# Fitting a nanobody to a YdhG-like domain

How does a binder grip a surface where greasy and charged side chains lie together? It must cover the former without stripping the latter of polar partners. That is the problem for a nanobody facing this bacterial YdhG-like domain-containing protein. All structures and binding effects here come from computation, not measurement.

Target: MHSKPKTVDDYISNFEPEVQTKLKAIREIVLEEAPKASECISYEMPTYKLRGNLVHFGAFKKHIGLYPTPGGISEFAQELAMYTGAKGSVQFPLDEDLPLDLIRRIVRFRVAQANDDTGG

Starting nanobody: ELQLVESGGGLVQAGGSLTVSCAASGFTFEDYLMGWSRQAPGKERELVAYISHLGNPYYEDTVKGRFTISRDNAKNTLYLQMNSLKPEDTAMYYCARLEFGEEPSWYWGQGTQVTVSG

Predicted complex (target, then binder):
């Protein structure tokens, strides 16, 4: 049983070095695209909030999971079609390179959505 | 199609034990935080336990020490082992999957009835 993570650093430290490198790459993208988002652990998963939940991500046995909300999935459905996914999630196999440019564009889109929702 | 199917409910005497289970299909079970909620007659639904994708369990104070949540990712199955059952544990028990989104919410199964007599 893994230690209960309190920070994203704690979460990442639970995994093998190659997985840590991939998790750190996603984390850096989120921090760069959403510098005003708060970073926390919610339900034991890395979580980023900008007003509400912006994106979650985590590592599993054979893949990285990205949870950019249903809007983030549907906007990029064509480019995500090659990956296993669900309405609000997508899986990136650990035995392949992460599509970092696509991940960045998804996060950027979510930031734009979150800013528009607060445009009052 | 996403499905959560609970089973194992029944009638049990106070002080007894019962295990309920939830068969999950239509999604990558290991990716999700899973839980158990319950709803007693005339009461609001309450979450009683959950278990993260890392395998760490959480319990409501009223069941801590008596209930054990567990998961078998190879079988896509969630369990709740209930010991030292009390009449106030009588409720419909629902398997739950945490839904990430702009606000967290839960997808619920159909439920299995647990009735504790005595």
């Amino acid at each position: 049983m893994h230690s209960k993570p309190k920070t994203v650093d704690d979460y990442i430290s639970n995994f093998e070095p190659e997985v840590q490198t991939k998790l750190k790459a996603i984390r850096e993208i989120v921090l760069e695209e959403a510098p005003k988002a708060s970073e926390c652990i919610s339900y034991e998963m890395p979580t980023y909030k900008l007003r509400g939940n912006l994106v979650h991500f985590g590592a599993f046995k054979k893949h990285i999971g990205l949870y950019p909300t249903p809007g983030g999935i549907s906007e990029f459905a064509q480019e995500l079609a090659m990956y296993t996914g669900a309405k609000g999630s997508v899986q990136f196999p650990l035995d392949e390179d992460l599509p970092l440019d696509l991940i960045r564009r998804i996060v950027r889109f979510r930031v734009a959505q979150a800013n528009d929702d607060t445009g009052g | 199609e996403l499905q959560l199917v609970e089973s194992g409910g029944g009638l049990v005497q106070a002080g007894g034990s019962l295990t309920v289970s939830c068969a999950a299909s239509g999604f990558t079970f290991e990716d999700y935080l899973m839980g158990w909620s319950r709803q007693a007659p005339g009461k609001e639904r309450e979450l009683v336990a959950y278990i993260s994708h890392l395998g760490n369990p959480y319990y409501e104070d009223t069941v801590k020490g008596r209930f054990t949540i567990s998961r078998d990712n190879a079988k896509n199955t969630l369990y709740l082992q209930m010991n030292s059952l009390k009449p106030e544990d009588t409720a419909m028990y629902y398997c739950a999957r945490l839904e990430f989104g702009e606000e967290p919410s839960w997808y619920w199964g159909q439920g299995t009835q647990v009735t504790v007599s005595g």

Numbering is sequential along each chain, not an antibody scheme, and residues are the binder's unless marked as the target's. Each round mutates the template, the best design so far.

## Round 1: G55S, L98G

Q: G55 has no steady contact, while L98 in CDR3 rests on target Y43. After G55S and L98G, is predicted binding more or less avid?

A: Less avid, with no reliable pose. Glycine probably sacrifices packing and loosens the loop. The template stays.

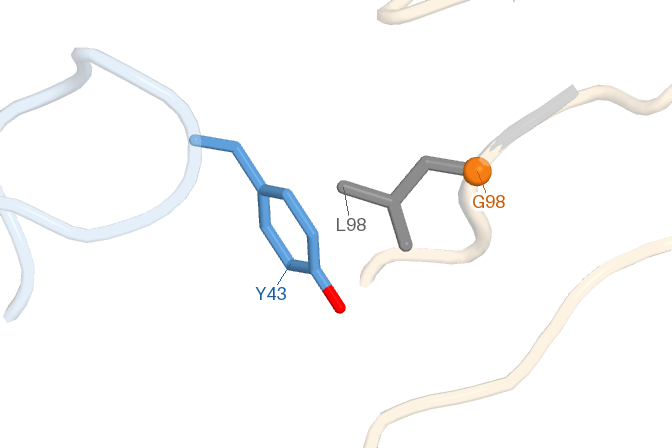
L98G beside target Y43, with the old side chain gray, the new residue orange and the target blue. The close-ups each come from a single predicted structure, whose polar contacts are dashed; the description keeps to bonds found in a majority of the models.

## Round 2: Y50L, S52K, H53K, E102T

Q: In CDR2, Y50 meets target Y43, while S52 and H53 hydrogen-bond to target E44 and Y11 respectively. E102 pairs backbones with target N53. Can I order Y50L, S52K, H53K and E102T without worry?

A: No, predicted binding drops sharply. No convincing pose emerges; long, charged lysines may not fit where serine and histidine do.

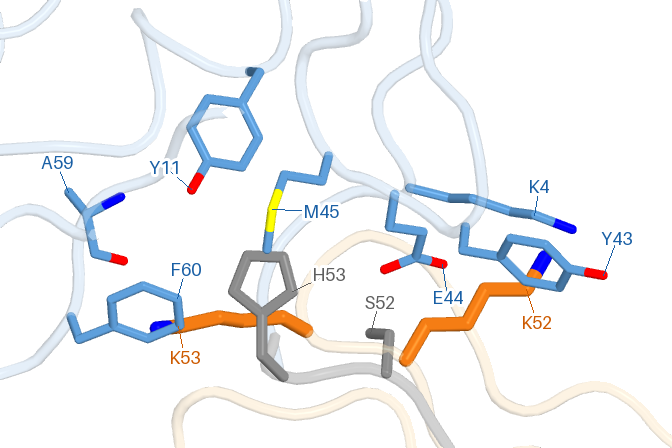
H53K and S52K, overlaid on the earlier pose, near target Y11, E44 and F60.

## Round 3: P57T, Y58K

Q: In CDR2, P57 lacks steady contacts, while Y58 lies against target K4 and E44. Would skipping P57T and Y58K mean missing a better binder?

A: No, predicted binding is about the same, so the template stays. T57 grazes target K4 and K58 loses the tyrosine's contacts, suggesting these are dispensable.

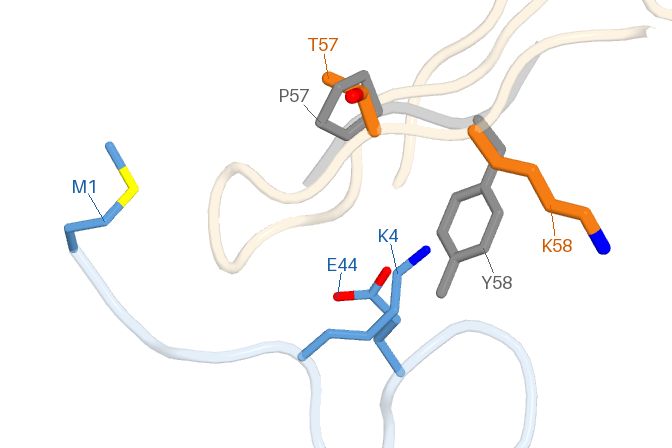
Y58K and P57T near target M1, K4 and E44.

## Round 4: Y58K, E102D

Q: Y58 hydrogen-bonds to target E44, and E102 to the backbone of target N53. Is the Y58K, E102D variant predicted to bind more strongly?

A: No, it appears comparable and is not kept. D102 retains the backbone bond and forms a salt bridge with target R110, perhaps offset by repulsion from target D117.

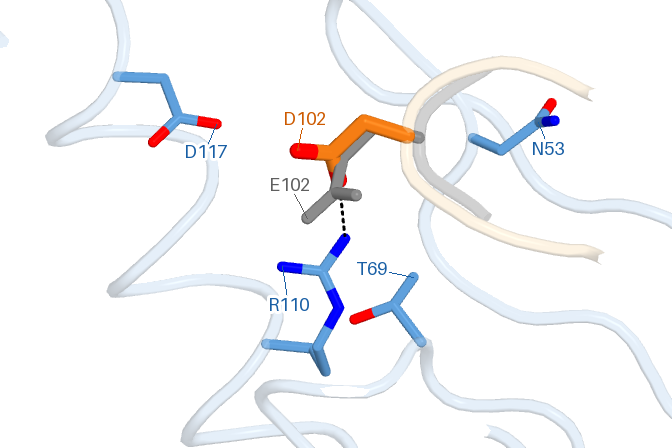
E102D near target N53, R110 and D117.

## Round 5: F29I, W106F

Q: F29 in CDR1 has no steady contact, and W106 in CDR3 brushes target Y43. Do F29I and W106F compromise predicted binding?

A: They strengthen it, and both enter the template. Neither new residue holds the target. H53 gains packing against target E44, while T28 and D31 lose hydrogen bonds, so the contacts leave the gain unexplained.

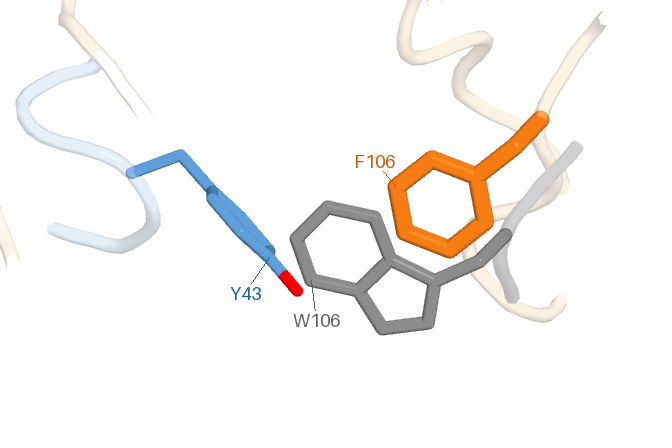
W106F beside target Y43.

## Round 6: Y50F, Y58N, E102N, P104F

Q: Y50 and, faintly, P104 touch target Y43, Y58 meets target K4 and E44, and E102 sits near target R110 and D117. After Y50F, Y58N, E102N and P104F, is modelled binding more or less avid?

A: More avid, and all four carry forward. F50 keeps target Y43, N58 bonds to target E44, N102 skims target N53, and F104 has no steady partner. Removing charge near target D117 may help, as may a new bond from Y32 to target Q91.

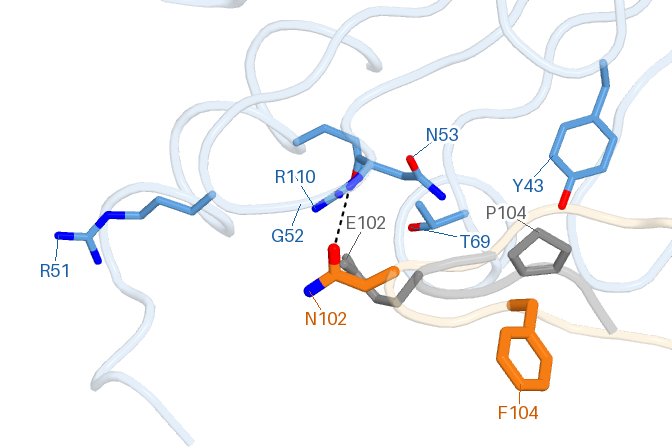
E102N and P104F near target Y43, N53 and R110.

## Round 7: L33Q, S105Q

Q: L33 in CDR1 leans on target M45, and S105 has no steady contact. Can I safely order L33Q with S105Q?

A: No, binding is expected to drop. Q33 only grazes target Y43, M45 and F60, and Q105 brushes target P70 and K87. A polar amide probably suits the greasy patch less than leucine does.

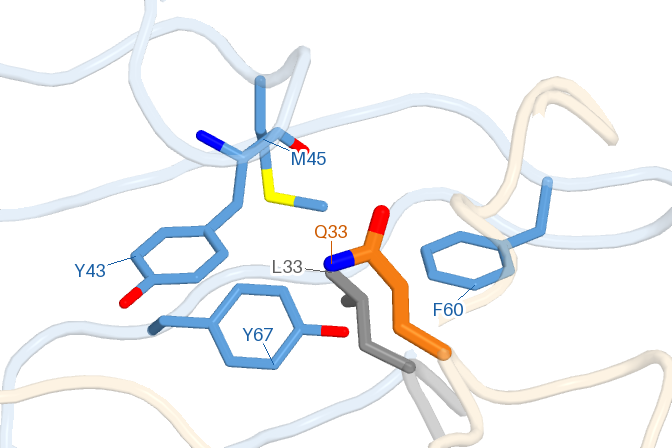
L33Q among target Y43, M45 and F60.

## Round 8: H53S, L54G, N56W, N58D

Q: H53 and L54 nestle against target Y11, while N56 and N58 bond to target E44. Would omitting H53S, L54G, N56W and N58D cost me a better binder?

A: No, predicted binding declines steeply, and the pose is uncertain. Lost packing, a bulky tryptophan and an acid near target E44 could each contribute.

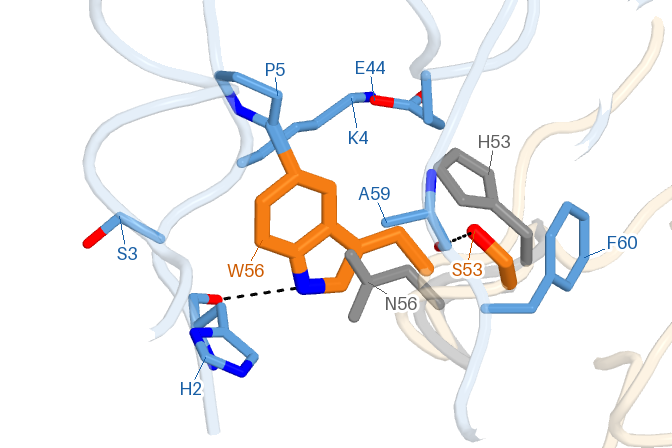
N56W and H53S near target K4, E44 and F60.

## Round 9: F50Y, S52D

Q: F50 contacts target Y43, and S52 hydrogen-bonds to target E44. Is the F50Y, S52D variant predicted to bind more strongly?

A: No, far more weakly. Y50 keeps its packing, but D52 trades a hydrogen bond for like charge beside target E44. That repulsion is the likelier cause, since earlier templates accommodate Y50.

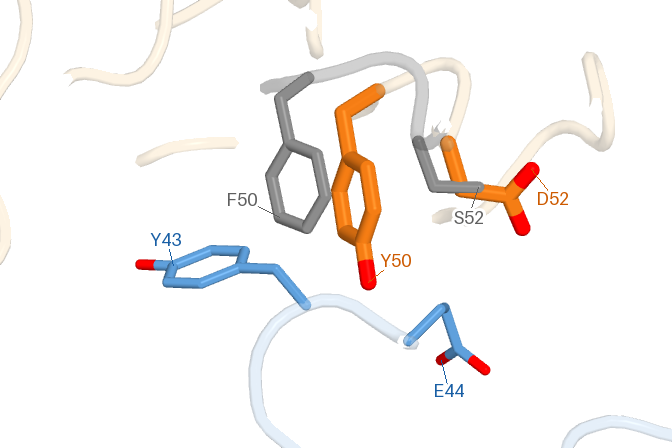
S52D and F50Y beside target Y43 and E44.

## Round 10: F100Q, F106Y

Q: In CDR3, F100 presses against target Y43, H56 and Y67, while F106 has no steady partner. Do F100Q and F106Y compromise modelled binding?

A: They improve it, and both join the template. Q100 makes a backbone hydrogen bond with target N53 and meets target P70; Y106 stays unengaged. L33 now reaches target Y43 and F60, so the interface may settle more snugly.

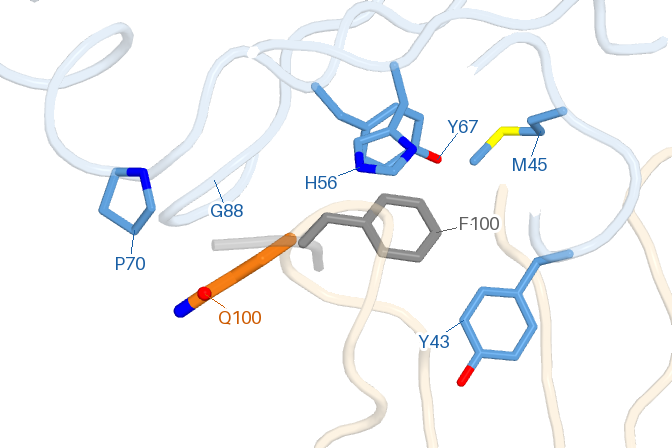
F100Q near target Y43, H56, Y67 and P70.

## Round 11: N58Q, Q100Y

Q: N58 bonds to target K4 and E44, and Q100 engages target N53 and P70. After N58Q and Q100Y, is predicted binding more or less avid?

A: Much less avid. Q58 keeps only target E44, and Y100 finds no stable contact. The lost hydrogen bonds plausibly matter.

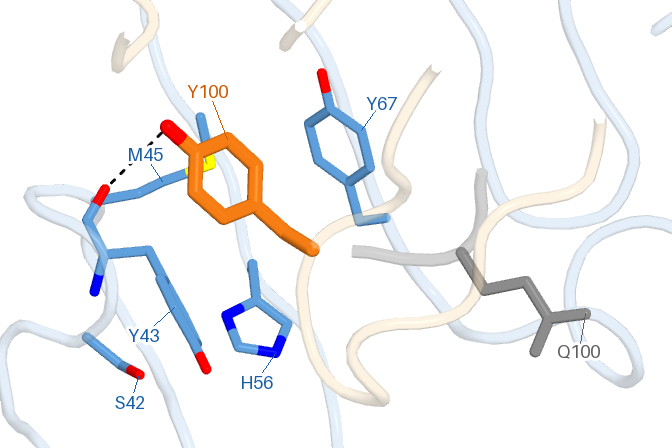
Q100Y near target Y43, H56 and Y67, with the old binder overlaid on the new pose.

## Round 12: E30I, F50L, L54F, E99D

Q: F50 meets target Y43, L54 fits against target H2, P5, Y11 and F15, and E30 and E99 make glancing contacts. Can I order E30I, F50L, L54F and E99D without concern?

A: No, computed binding falls heavily, leaving no dependable pose. Phenylalanine may crowd the niche at 54, while leucine at 50 gives up aromatic packing.

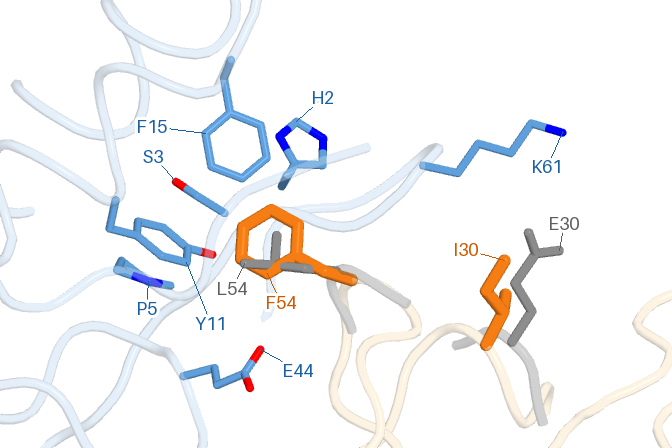
L54F and E30I near target P5, Y11, F15 and K61.

## Round 13: N58Y, F104D

Q: N58 bridges target K4 and E44, and F104 now rests on target Y43. Would leaving out N58Y and F104D mean missing a better binder?

A: No, predicted binding is far weaker. Y58 still reaches both partners, but D104, L33 and L98 all lack contact with target Y43. Replacing a ring with a charge may disrupt that hydrophobic cluster.

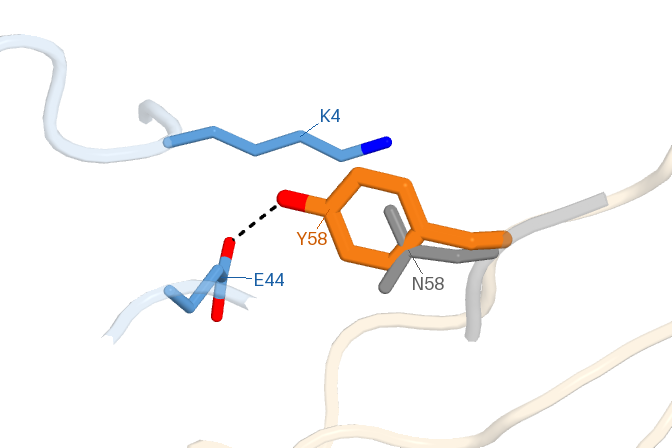
N58Y beside target K4 and E44.

## Round 14: F50L, H53L, Q100V, G101Q

Q: F50 touches target Y43, while H53, Q100 and G101 hydrogen-bond to target Y11, N53 and H56 respectively. Are F50L, H53L, Q100V and G101Q predicted to strengthen binding?

A: No, they weaken it greatly, and no clear pose results. Leucine cannot replace histidine's hydrogen bond, and losing glycine may strain CDR3.

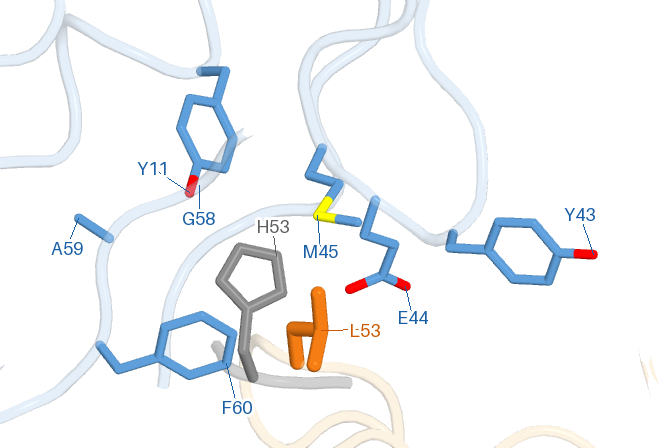
H53L among target Y11, E44, M45 and F60.

## Round 15: E30S, P57T

Q: E30 in CDR1 skims target F60 and K61, and P57 now lies against target M1. Do E30S and P57T compromise predicted binding?

A: Yes, severely. S30 still grazes target F60 and T57 keeps a backbone bond to target K4, but positions 56 and 57 lose target M1. Proline may matter more than in round 3, where it has no steady contact, though E30S could also contribute.

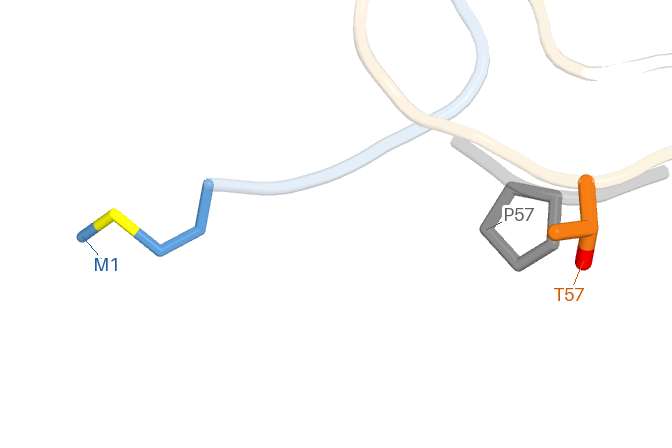
P57T beside target M1.

## Round 16: L33P, L54S, G101N, N102A

Q: L33 and L54 cover target aromatics, including F60 and F15, while G101 and N102 meet target H56 and N53. After L33P, L54S, G101N and N102A, is modelled binding more or less avid?

A: Far less avid, without a trustworthy pose. Removing both leucines probably costs hydrophobic burial, and proline may distort CDR1.

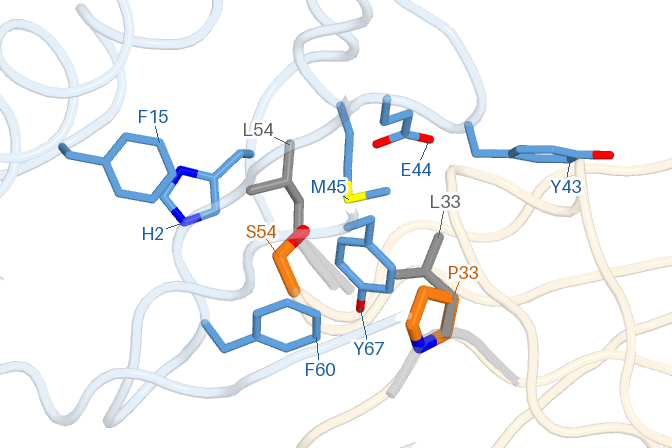
L54S and L33P, overlaid on the earlier pose, near target F15, Y43 and F60.

## Round 17: L54T, N56Q

Q: L54 sits against target H2, P5, Y11 and F15, and N56 bonds to target E44 and the backbone of target H2. Can I safely order L54T with N56Q?

A: No, expected binding plunges, and the pose is unresolved. Threonine may underfill the niche, and the longer glutamine may misplace its amide.

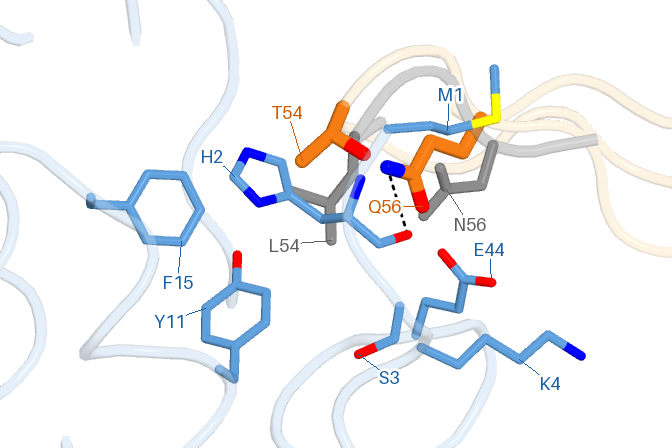
N56Q and L54T near target H2, Y11, F15 and E44.

## Round 18: D31W, L33M

Q: In CDR1, D31 touches target H63, and L33 meets target Y43 and F60. Would passing over D31W and L33M cost me a better binder?

A: No, predicted binding is much poorer. W31 lies against target K61 and K62 instead, and M33 exchanges target F60 for M45. Contacts vanish in both other loops, suggesting that the whole binder shifts.

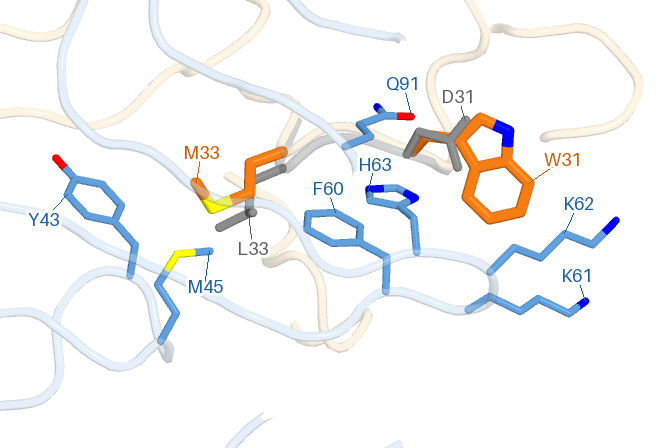
L33M and D31W near target Y43, M45, K61 and H63.

## What this target wants

The best design comes from round 10 and is predicted to bind far better than the start. It carries F29I, Y50F, Y58N, F100Q, E102N, P104F and W106Y.

Final nanobody: ELQLVESGGGLVQAGGSLTVSCAASGFTIEDYLMGWSRQAPGKERELVAFISHLGNPNYEDTVKGRFTISRDNAKNTLYLQMNSLKPEDTAMYYCARLEQGNEFSYYWGQGTQVTVSG

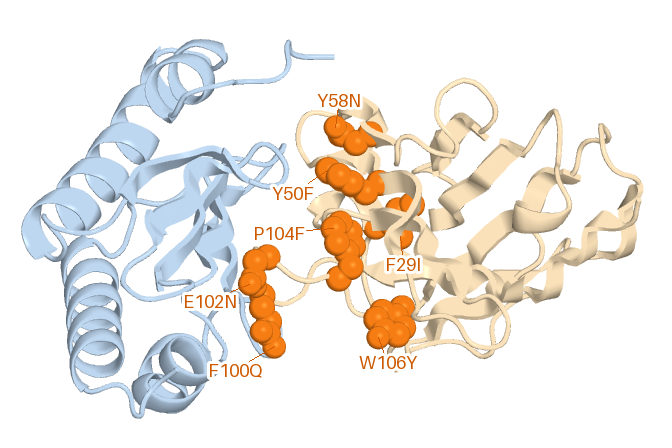
The final complex, with the target pale blue, the binder pale orange and side chains that differ from the start as orange spheres.

Every round combines mutations, so individual preferences remain inferences. The predictions favor a hydrophobic collar of L33, F50, L98 and F104 around target Y43, with L54 against target P5, Y11 and F15. Around target E44 they favor compact, neutral hydrogen bonders (S52, N56 and N58), while H53 both bonds to target Y11 and packs against target M45 and F60.

P57 covers target M1, D31 and Y32 meet target H63 and Q91, and Q100, G101 and N102 engage target N53 and H56, largely through backbone bonds. The predictions disfavor charge at 52 or 104, a polar residue or proline at 33, leucine at 50, and changes of size or shape at 53, 54 and 56.